User: How can a small helical binder cover a patch of aromatic rings and alanines while also satisfying the polar groups around it? The target is a DivIVA domain-containing protein from Nonomuraea, possibly just one domain of it, and the binder has 75 residues.

Target: MRSGYDPVEVDALIGRIESTLGRGPHLLEPVTADEVRTATFRAKRGGYQETAVDFALEAFVVALEAQAKRPIRLAMAEPTGEMLREQWFEQQAARVERVAFRPGRMGTGYNEDEIDAFLDRIVATLRGTTDYPVTAKEVREAKFSTVMFKAGYLIADVDSFLAGIADVLEQRAL

Starting binder: GAEELIEKYGRQIDEAFASNPSPVIRQGFYQQVRNRAEEEFREFGFSEAEQERVLRELERRAKEAKERAERAARQ

Structure prediction before any mutation:
Amino acid sequence: MRSGYDPVEVDALIGRIESTLGRGPHLLEPVTADEVRTATFRAKRGGYQETAVDFALEAFVVALEAQAKRPIRLAMAEPTGEMLREQWFEQQAARVERVAFRPGRMGTGYNEDEIDAFLDRIVATLRGTTDYPVTAKEVREAKFSTVMFKAGYLIADVDSFLAGIADVLEQRAL
Amino acid sequence: GAEELIEKYGRQIDEAFASNPSPVIRQGFYQQVRNRAEEEFREFGFSEAEQERVLRELERRAKEAKERAERAARQ
């Protein structure tokens, strides 16, 4: 069985990259292109093929560098601050639509239907397509049922995600 | 030529996706293939039609390789 990069370590870095690029379900510590360039991983039997990971990371370095430059270049264009803001909120809406939470243990997860409905309201709020927007306060104070006879969504994942979304909604109200 | 780029990068896609990496790694790998192909288009002066053909074929091959990887993961 061939060695490769430890999937746990690679997935951890990928999660931070996704978070920095405004993707994925978690708000994790940001990562810079230089951190990605210098990342190292343990060897693991059956791990990810090293050349595939290295090649993919090169693309992520390009994306991270472009993100750092693009907001500045758009600001140099001067009249597009509102366009940048709306693009960022649309990116956040798309992130909410794509979010996937890990399953909870039986009896310890949030009701999936309740979470999905709340997320739909958040998406409509971020896109400006509802007369009844969700506020940051409502997100922070939201209560959800847990489910007894199925996994539901892992509470820690949902709570972490919604805390970040509350901050996004505060920025949208300004 | 166009055929050479398609075969070169198509093999790389097939090999990388056969290792069954995460969906995000596959996405990043494919994006780097596009970056490298675009560099070669500039270096060797590919016409717009040739560039479109190469990228279309590489995208098709990546979709097929993704489907194979996902089928293997379900087994």

Advisor: It has to match the shape of the nonpolar surface and offer partners to any polar groups it buries. Every structure and outcome here is computed rather than measured, from predicted complexes assessed where the two chains meet.

User: Verdict on Asn20→Val in the binder?

Advisor: Beneficial, by prediction. Asn20, in the loop between the binder's first two helices, has no consistent partner, whereas valine rests against the target's Tyr48. Binder Ser19 also gains a hydrogen bond to the backbone of target Gln49, though binder Val24 leaves target Phe60. A nonpolar side chain probably suits the tyrosine ring better than an amide. This variant becomes the working design.

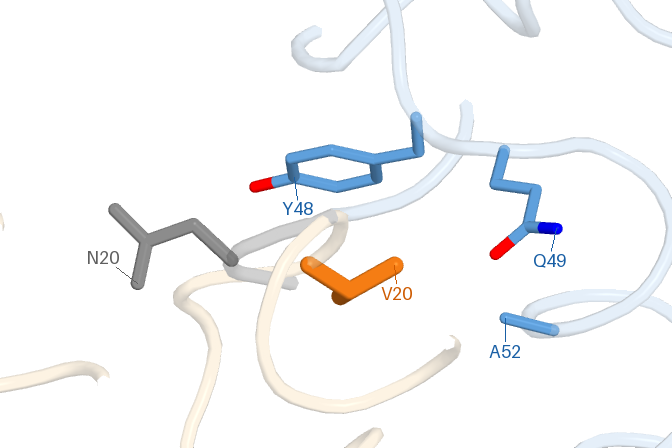
Asn20→Val near target Tyr48, Gln49 and Ala52, with the old side chain gray, the new one orange and target residues blue. Dashes in these pictures mark polar contacts in a single prediction; only those that persist from model to model count as bonds in the text.

User: Does the Ser19→Pro variant bind less well than the working design?

Advisor: Yes, it is predicted to bind far less well. Ser19, in the binder's first helix, touches target Gln49 and bonds to its backbone. With proline, the binder cannot be placed reliably. Proline lacks a backbone NH and may distort this end of the helix.

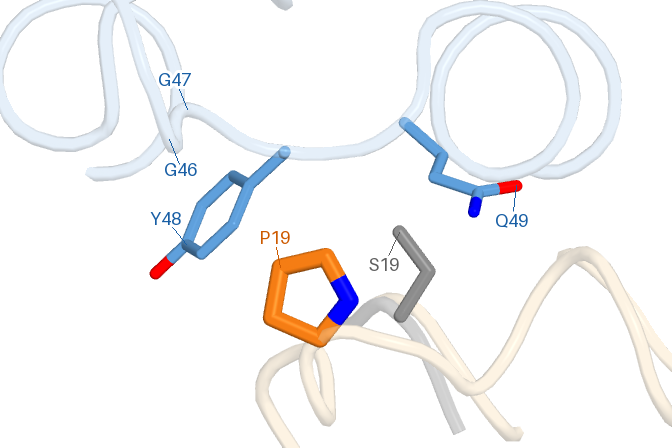
Ser19→Pro beside target Gly47, Tyr48 and Gln49.

User: I'm curious whether Gln32→Arg leaves the target bound more firmly.

Advisor: No, much less firmly, as modelled. Gln32, in the binder's second helix, lies against target Phe55, Glu58 and Ala59 and bonds to the Ala59 backbone. Arginine yields no dependable arrangement. Its charge might complement the glutamate, but its length may be hard to accommodate.

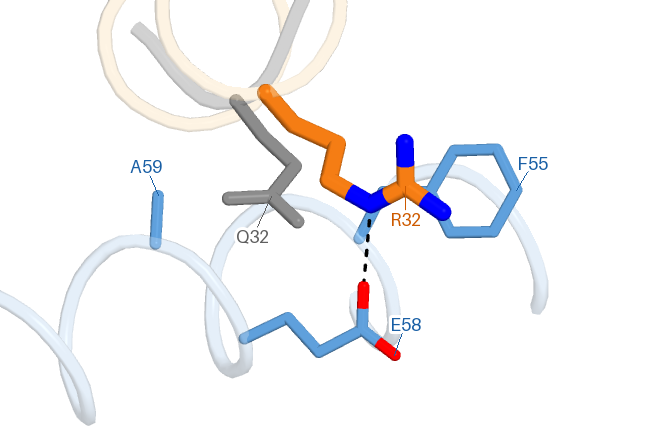
Gln32→Arg with target Phe55, Glu58 and Ala59.

User: Verdict on Gln32→Met?

Advisor: Detrimental in the prediction. The binder's placement is again uncertain, so no new contacts can be described. Methionine is about as long as glutamine but cannot donate a side-chain hydrogen bond, which may be the cost.

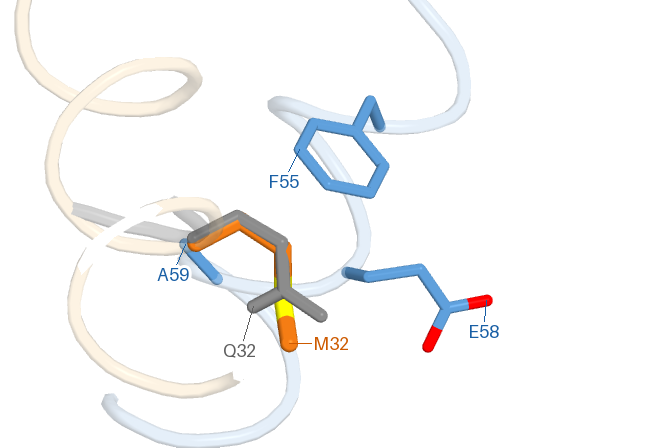
Gln32→Met laid onto the earlier design's pose, by target Phe55, Glu58 and Ala59.

User: Does the Ile25→Lys variant bind less well?

Advisor: Yes, computed binding is far poorer. Ile25, in the binder's second helix, nestles against target Ile14 and Tyr48, and the lysine variant finds no convincing position. Burying a charge among those side chains is probably expensive.

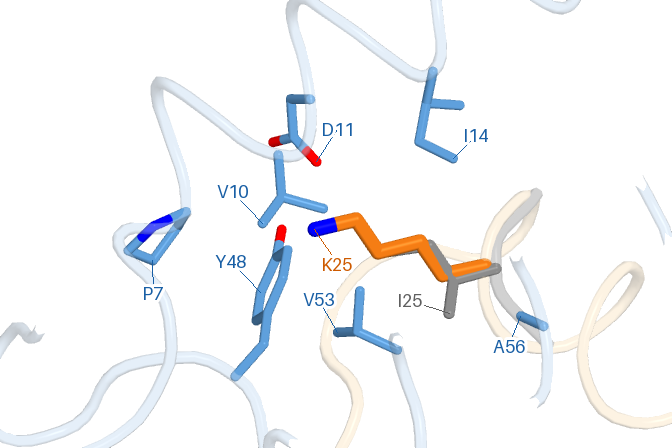
Ile25→Lys laid onto the earlier design's pose, near target Ile14, Tyr48 and Val53.

User: Would Gln31→Tyr hold the target more firmly?

Advisor: No, less firmly, by prediction. Gln31, in the binder's second helix, touches target Ala59, while tyrosine finds no lasting partner. Binder Val24 and Val33 pick up target Phe60 and Phe55 respectively, but binder Gln32 loses its bond to the Ala59 backbone. The bulky ring may shift how the helix sits.

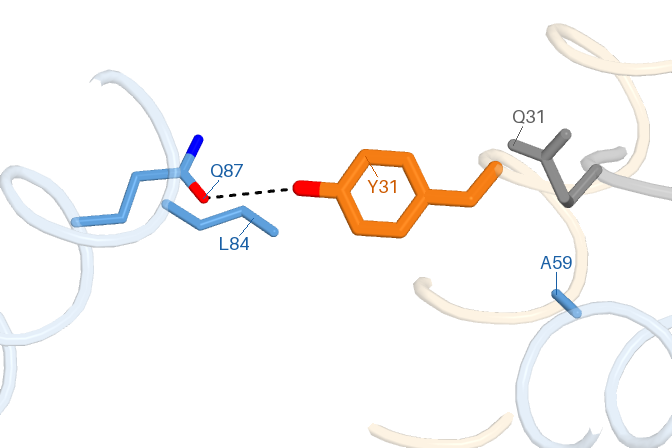
Gln31→Tyr with target Ala59, Leu84 and Gln87.

User: Verdict on Ser19→Val?

Advisor: Neutral, as computed. Valine still touches target Gln49 but gives up the hydrogen bond. Binder Val20 loses target Tyr48, while binder Ile25 gains target Val53. The hydroxyl thus seems dispensable, suggesting that proline's trouble here lies in the backbone. The working design keeps serine.

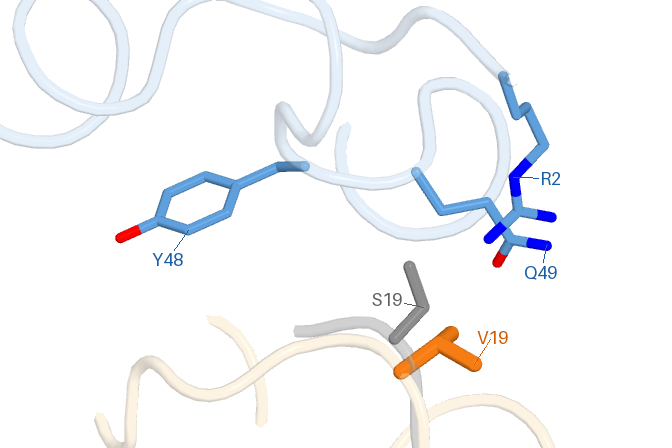
Ser19→Val near target Arg2, Tyr48 and Gln49.

User: Does the Gly28→Ala variant bind less well than the working design?

Advisor: No, it is predicted to bind better. Gly28, in the binder's second helix, only grazes the target, whereas alanine's methyl group settles against target Ala56 and Phe60. Binder Val33 also reaches target Phe55, although binder Gln31 loses its contact with target Ala59 and binder Gln32 its bond there. Alanine plausibly fills a small gap and steadies the helix. The edit is carried forward.

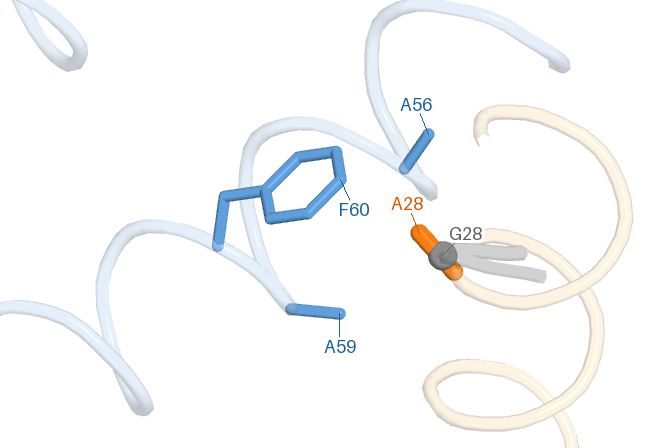
Gly28→Ala facing target Ala56, Ala59 and Phe60.

User: I wonder whether Glu15→Asp leaves the target bound more firmly.

Advisor: No, about as firmly, in the model. Either acid, on the binder's first helix, merely brushes target Gln49, so shortening it seems to change little. Glutamate stays.

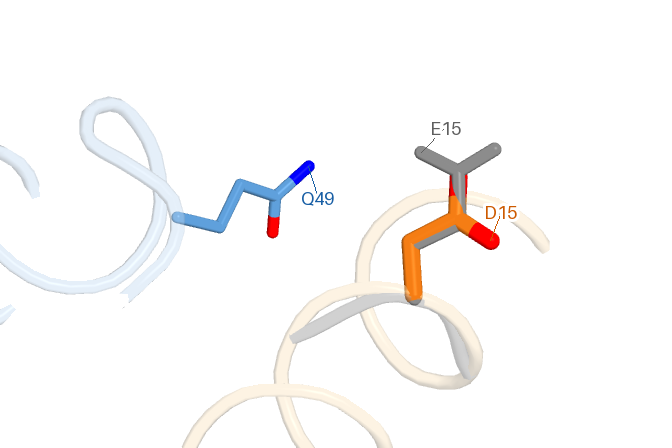
Glu15→Asp beside target Gln49, with the old binder laid onto the new pose.

User: Verdict on Gln32→Ser?

Advisor: Beneficial, as predicted from the structures. In the current working design, Gln32 touches target Phe55 and Glu58 and hydrogen-bonds to the latter. Serine keeps that bond and the Phe55 contact, and adds a bond to the Phe55 backbone. Binder Gln12 now meets Phe55 too, and binder Gln31 regains target Ala59. A short polar group may let the helices approach closely, which would also fit the arginine and methionine results. Serine joins the working design.

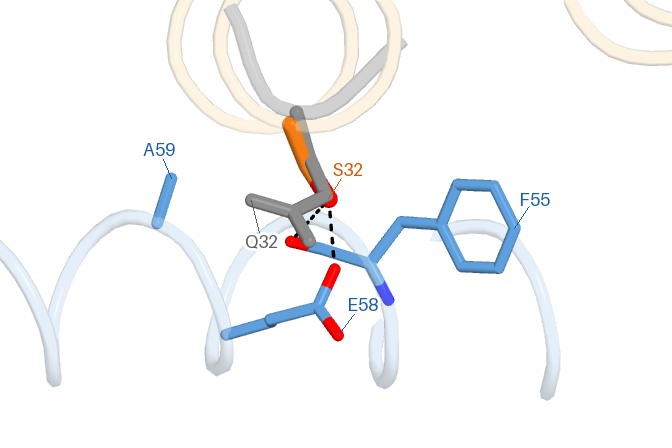
Gln32→Ser with target Phe55, Glu58 and Ala59.

User: Does the Ala16→Tyr variant bind less well?

Advisor: Yes, modelled binding is much weaker. Ala16, in the binder's first helix, sits against target Ala52, and its backbone bonds to target Gln49. Tyrosine trades both interactions for contacts with target Gln49 and Thr51, and binder Ser19 loses its bond to the Gln49 backbone. The ring is probably too large for this close approach.

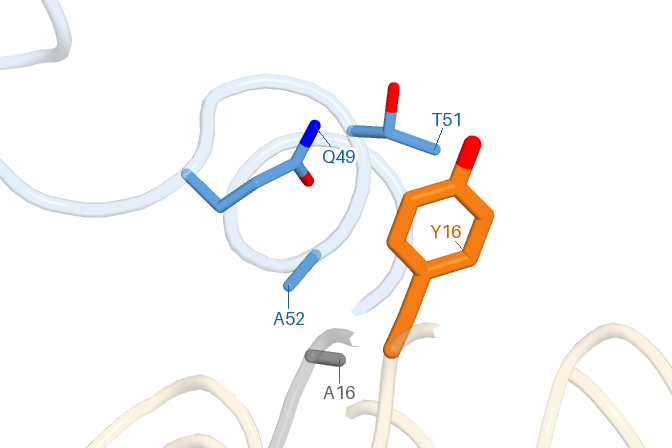
Ala16→Tyr near target Gln49, Thr51 and Ala52.

User: Is the target held more firmly with Val24→Ala?

Advisor: No, about as firmly, by computation. Val24, early in the binder's second helix, touches target Ile14 and Glu18, and alanine keeps only Glu18. The loss may matter little because binder Ile25 also covers Ile14. Valine is retained.

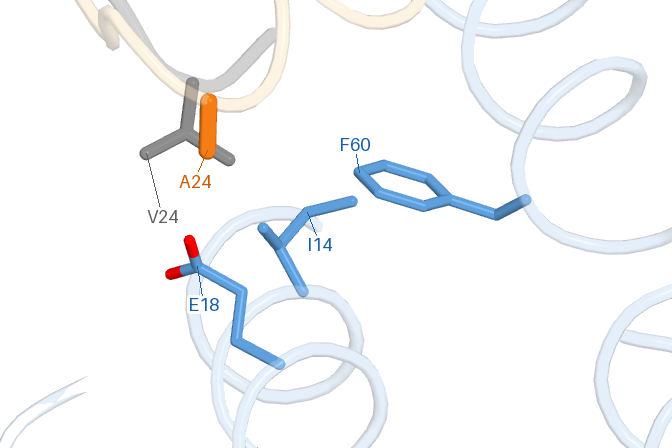
Val24→Ala with target Ile14, Glu18 and Phe60.

User: Verdict on Phe29→Ala?

Advisor: Strongly detrimental, by prediction. Phe29, in the binder's second helix, lies across target Ala52 and Phe55, while alanine reaches only target Ala56. Binder Ala16 and Ser19 both lose their hydrogen bonds to target Gln49. The ring appears to bury nonpolar surface and help position the first helix as well.

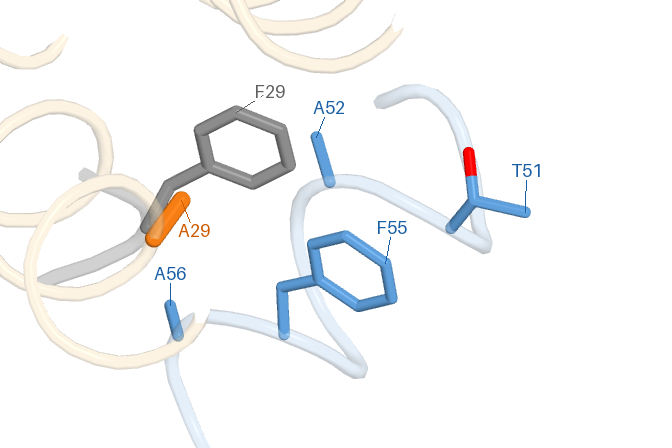
Phe29→Ala facing target Ala52, Phe55 and Ala56.

User: Does the Phe29→Asn variant bind less well than the working design?

Advisor: Yes, it is expected to bind less well. Asparagine bonds to the backbone of target Ala52, but the ring's packing disappears, as does the bond from binder Ala16 to target Gln49. The new polar contact may compensate in part, since the setback is smaller than with alanine.

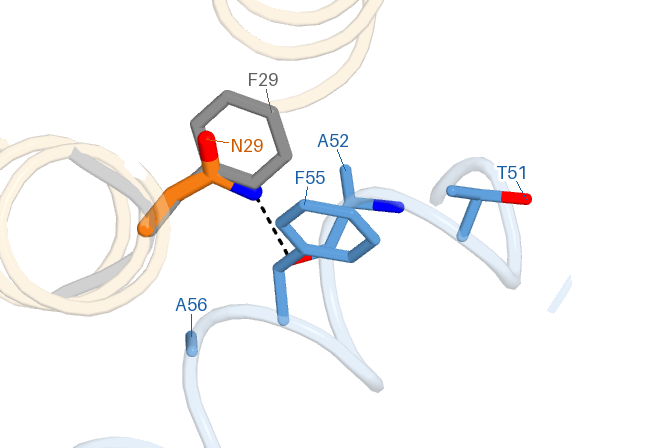
Phe29→Asn facing target Ala52, Phe55 and Ala56.

User: I'm curious whether Arg36→Pro gives a firmer hold.

Advisor: No, the predicted hold is far weaker. Arg36, in the binder's second helix, leans on target Phe55 and forms a salt bridge with target Glu58. Proline leaves the complex without a trustworthy arrangement. It removes the charge and probably kinks the helix, and this variant cannot separate those effects.

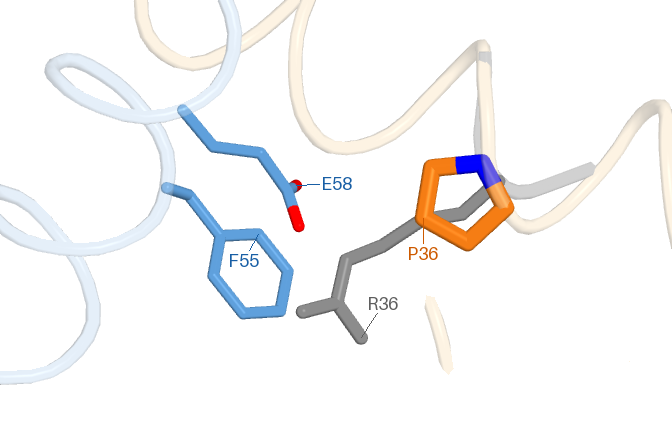
Arg36→Pro laid onto the earlier design's pose, by target Phe55 and Glu58.

User: Verdict on Ile25→Thr?

Advisor: Highly detrimental, as modelled. Threonine keeps target Ile14 but no longer reaches target Tyr48, and binder Gln12 loses target Phe55. New contacts from binder Val20 to target Ala52 and binder Val24 to target Phe60 do not make up for it. Together with lysine, this suggests that the position needs nonpolar bulk.

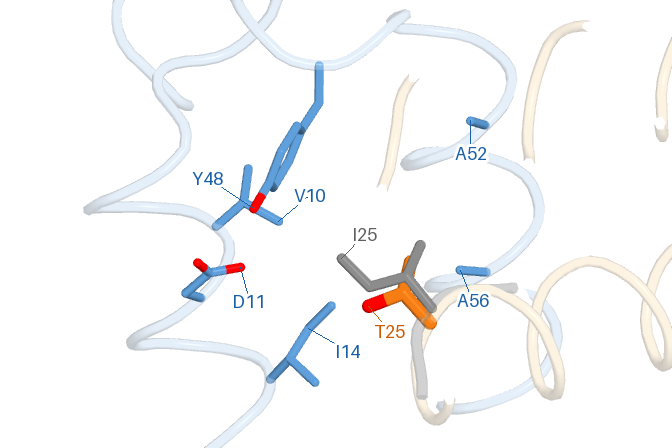
Ile25→Thr among target Ile14, Tyr48 and Ala52.

User: Does the Gln31→Met variant bind less well?

Advisor: No, about as well, by prediction. Glutamine rests on target Ala59 and methionine only skims it, so that contact seems to contribute little. A flexible chain may be easier to accommodate here than tyrosine's ring. Glutamine stays.

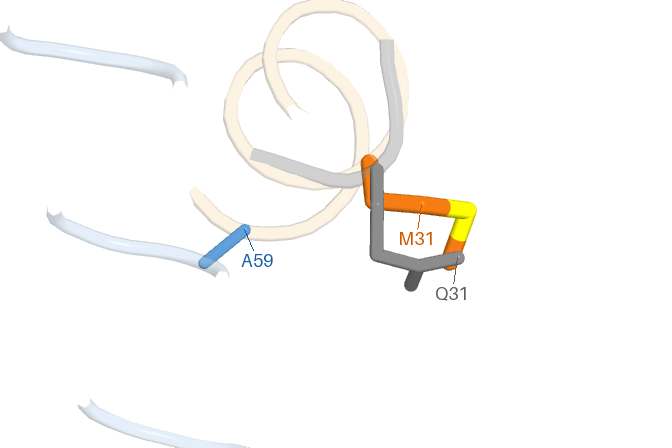
Gln31→Met beside target Ala59.

User: Which design ranks best overall?

Advisor: The one carrying Asn20→Val, Gly28→Ala and Gln32→Ser. It is predicted to bind far better than the starting binder, and its interface is modelled with confidence.

Final binder: GAEELIEKYGRQIDEAFASVPSPVIRQAFYQSVRNRAEEEFREFGFSEAEQERVLRELERRAKEAKERAERAARQ

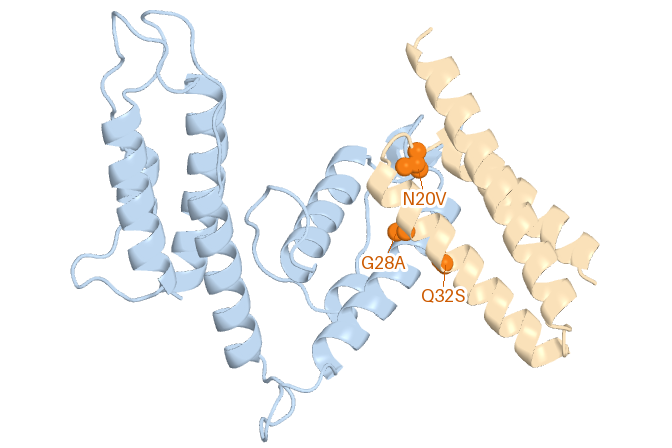
The whole final complex, with the target pale blue, the binder pale orange and side chains that differ from the start as orange spheres.

User: What does this target want from a binder?

Advisor: The predictions favor a nonpolar core with large side chains at two binder positions: Ile25 against target Ile14 and Tyr48, and Phe29 against target Ala52 and Phe55. Binder Val20 extends that cover over the tyrosine. Where the chains seem to come closest, small binder residues are favored: alanine at 16 and 28, and serine at 32, which bonds to target Glu58 and the Phe55 backbone. Binder Arg36 supplies a salt bridge to the same glutamate, although the value of its charge is not isolated.

Binder positions 15, 19, 24 and 31 tolerate aspartate, valine, alanine and methionine respectively, without gain. The predictions disfavor proline at 19 or 36, tyrosine at 16 or 31, arginine or methionine at 32, and any of the tested charged, polar or smaller replacements for Ile25 and Phe29.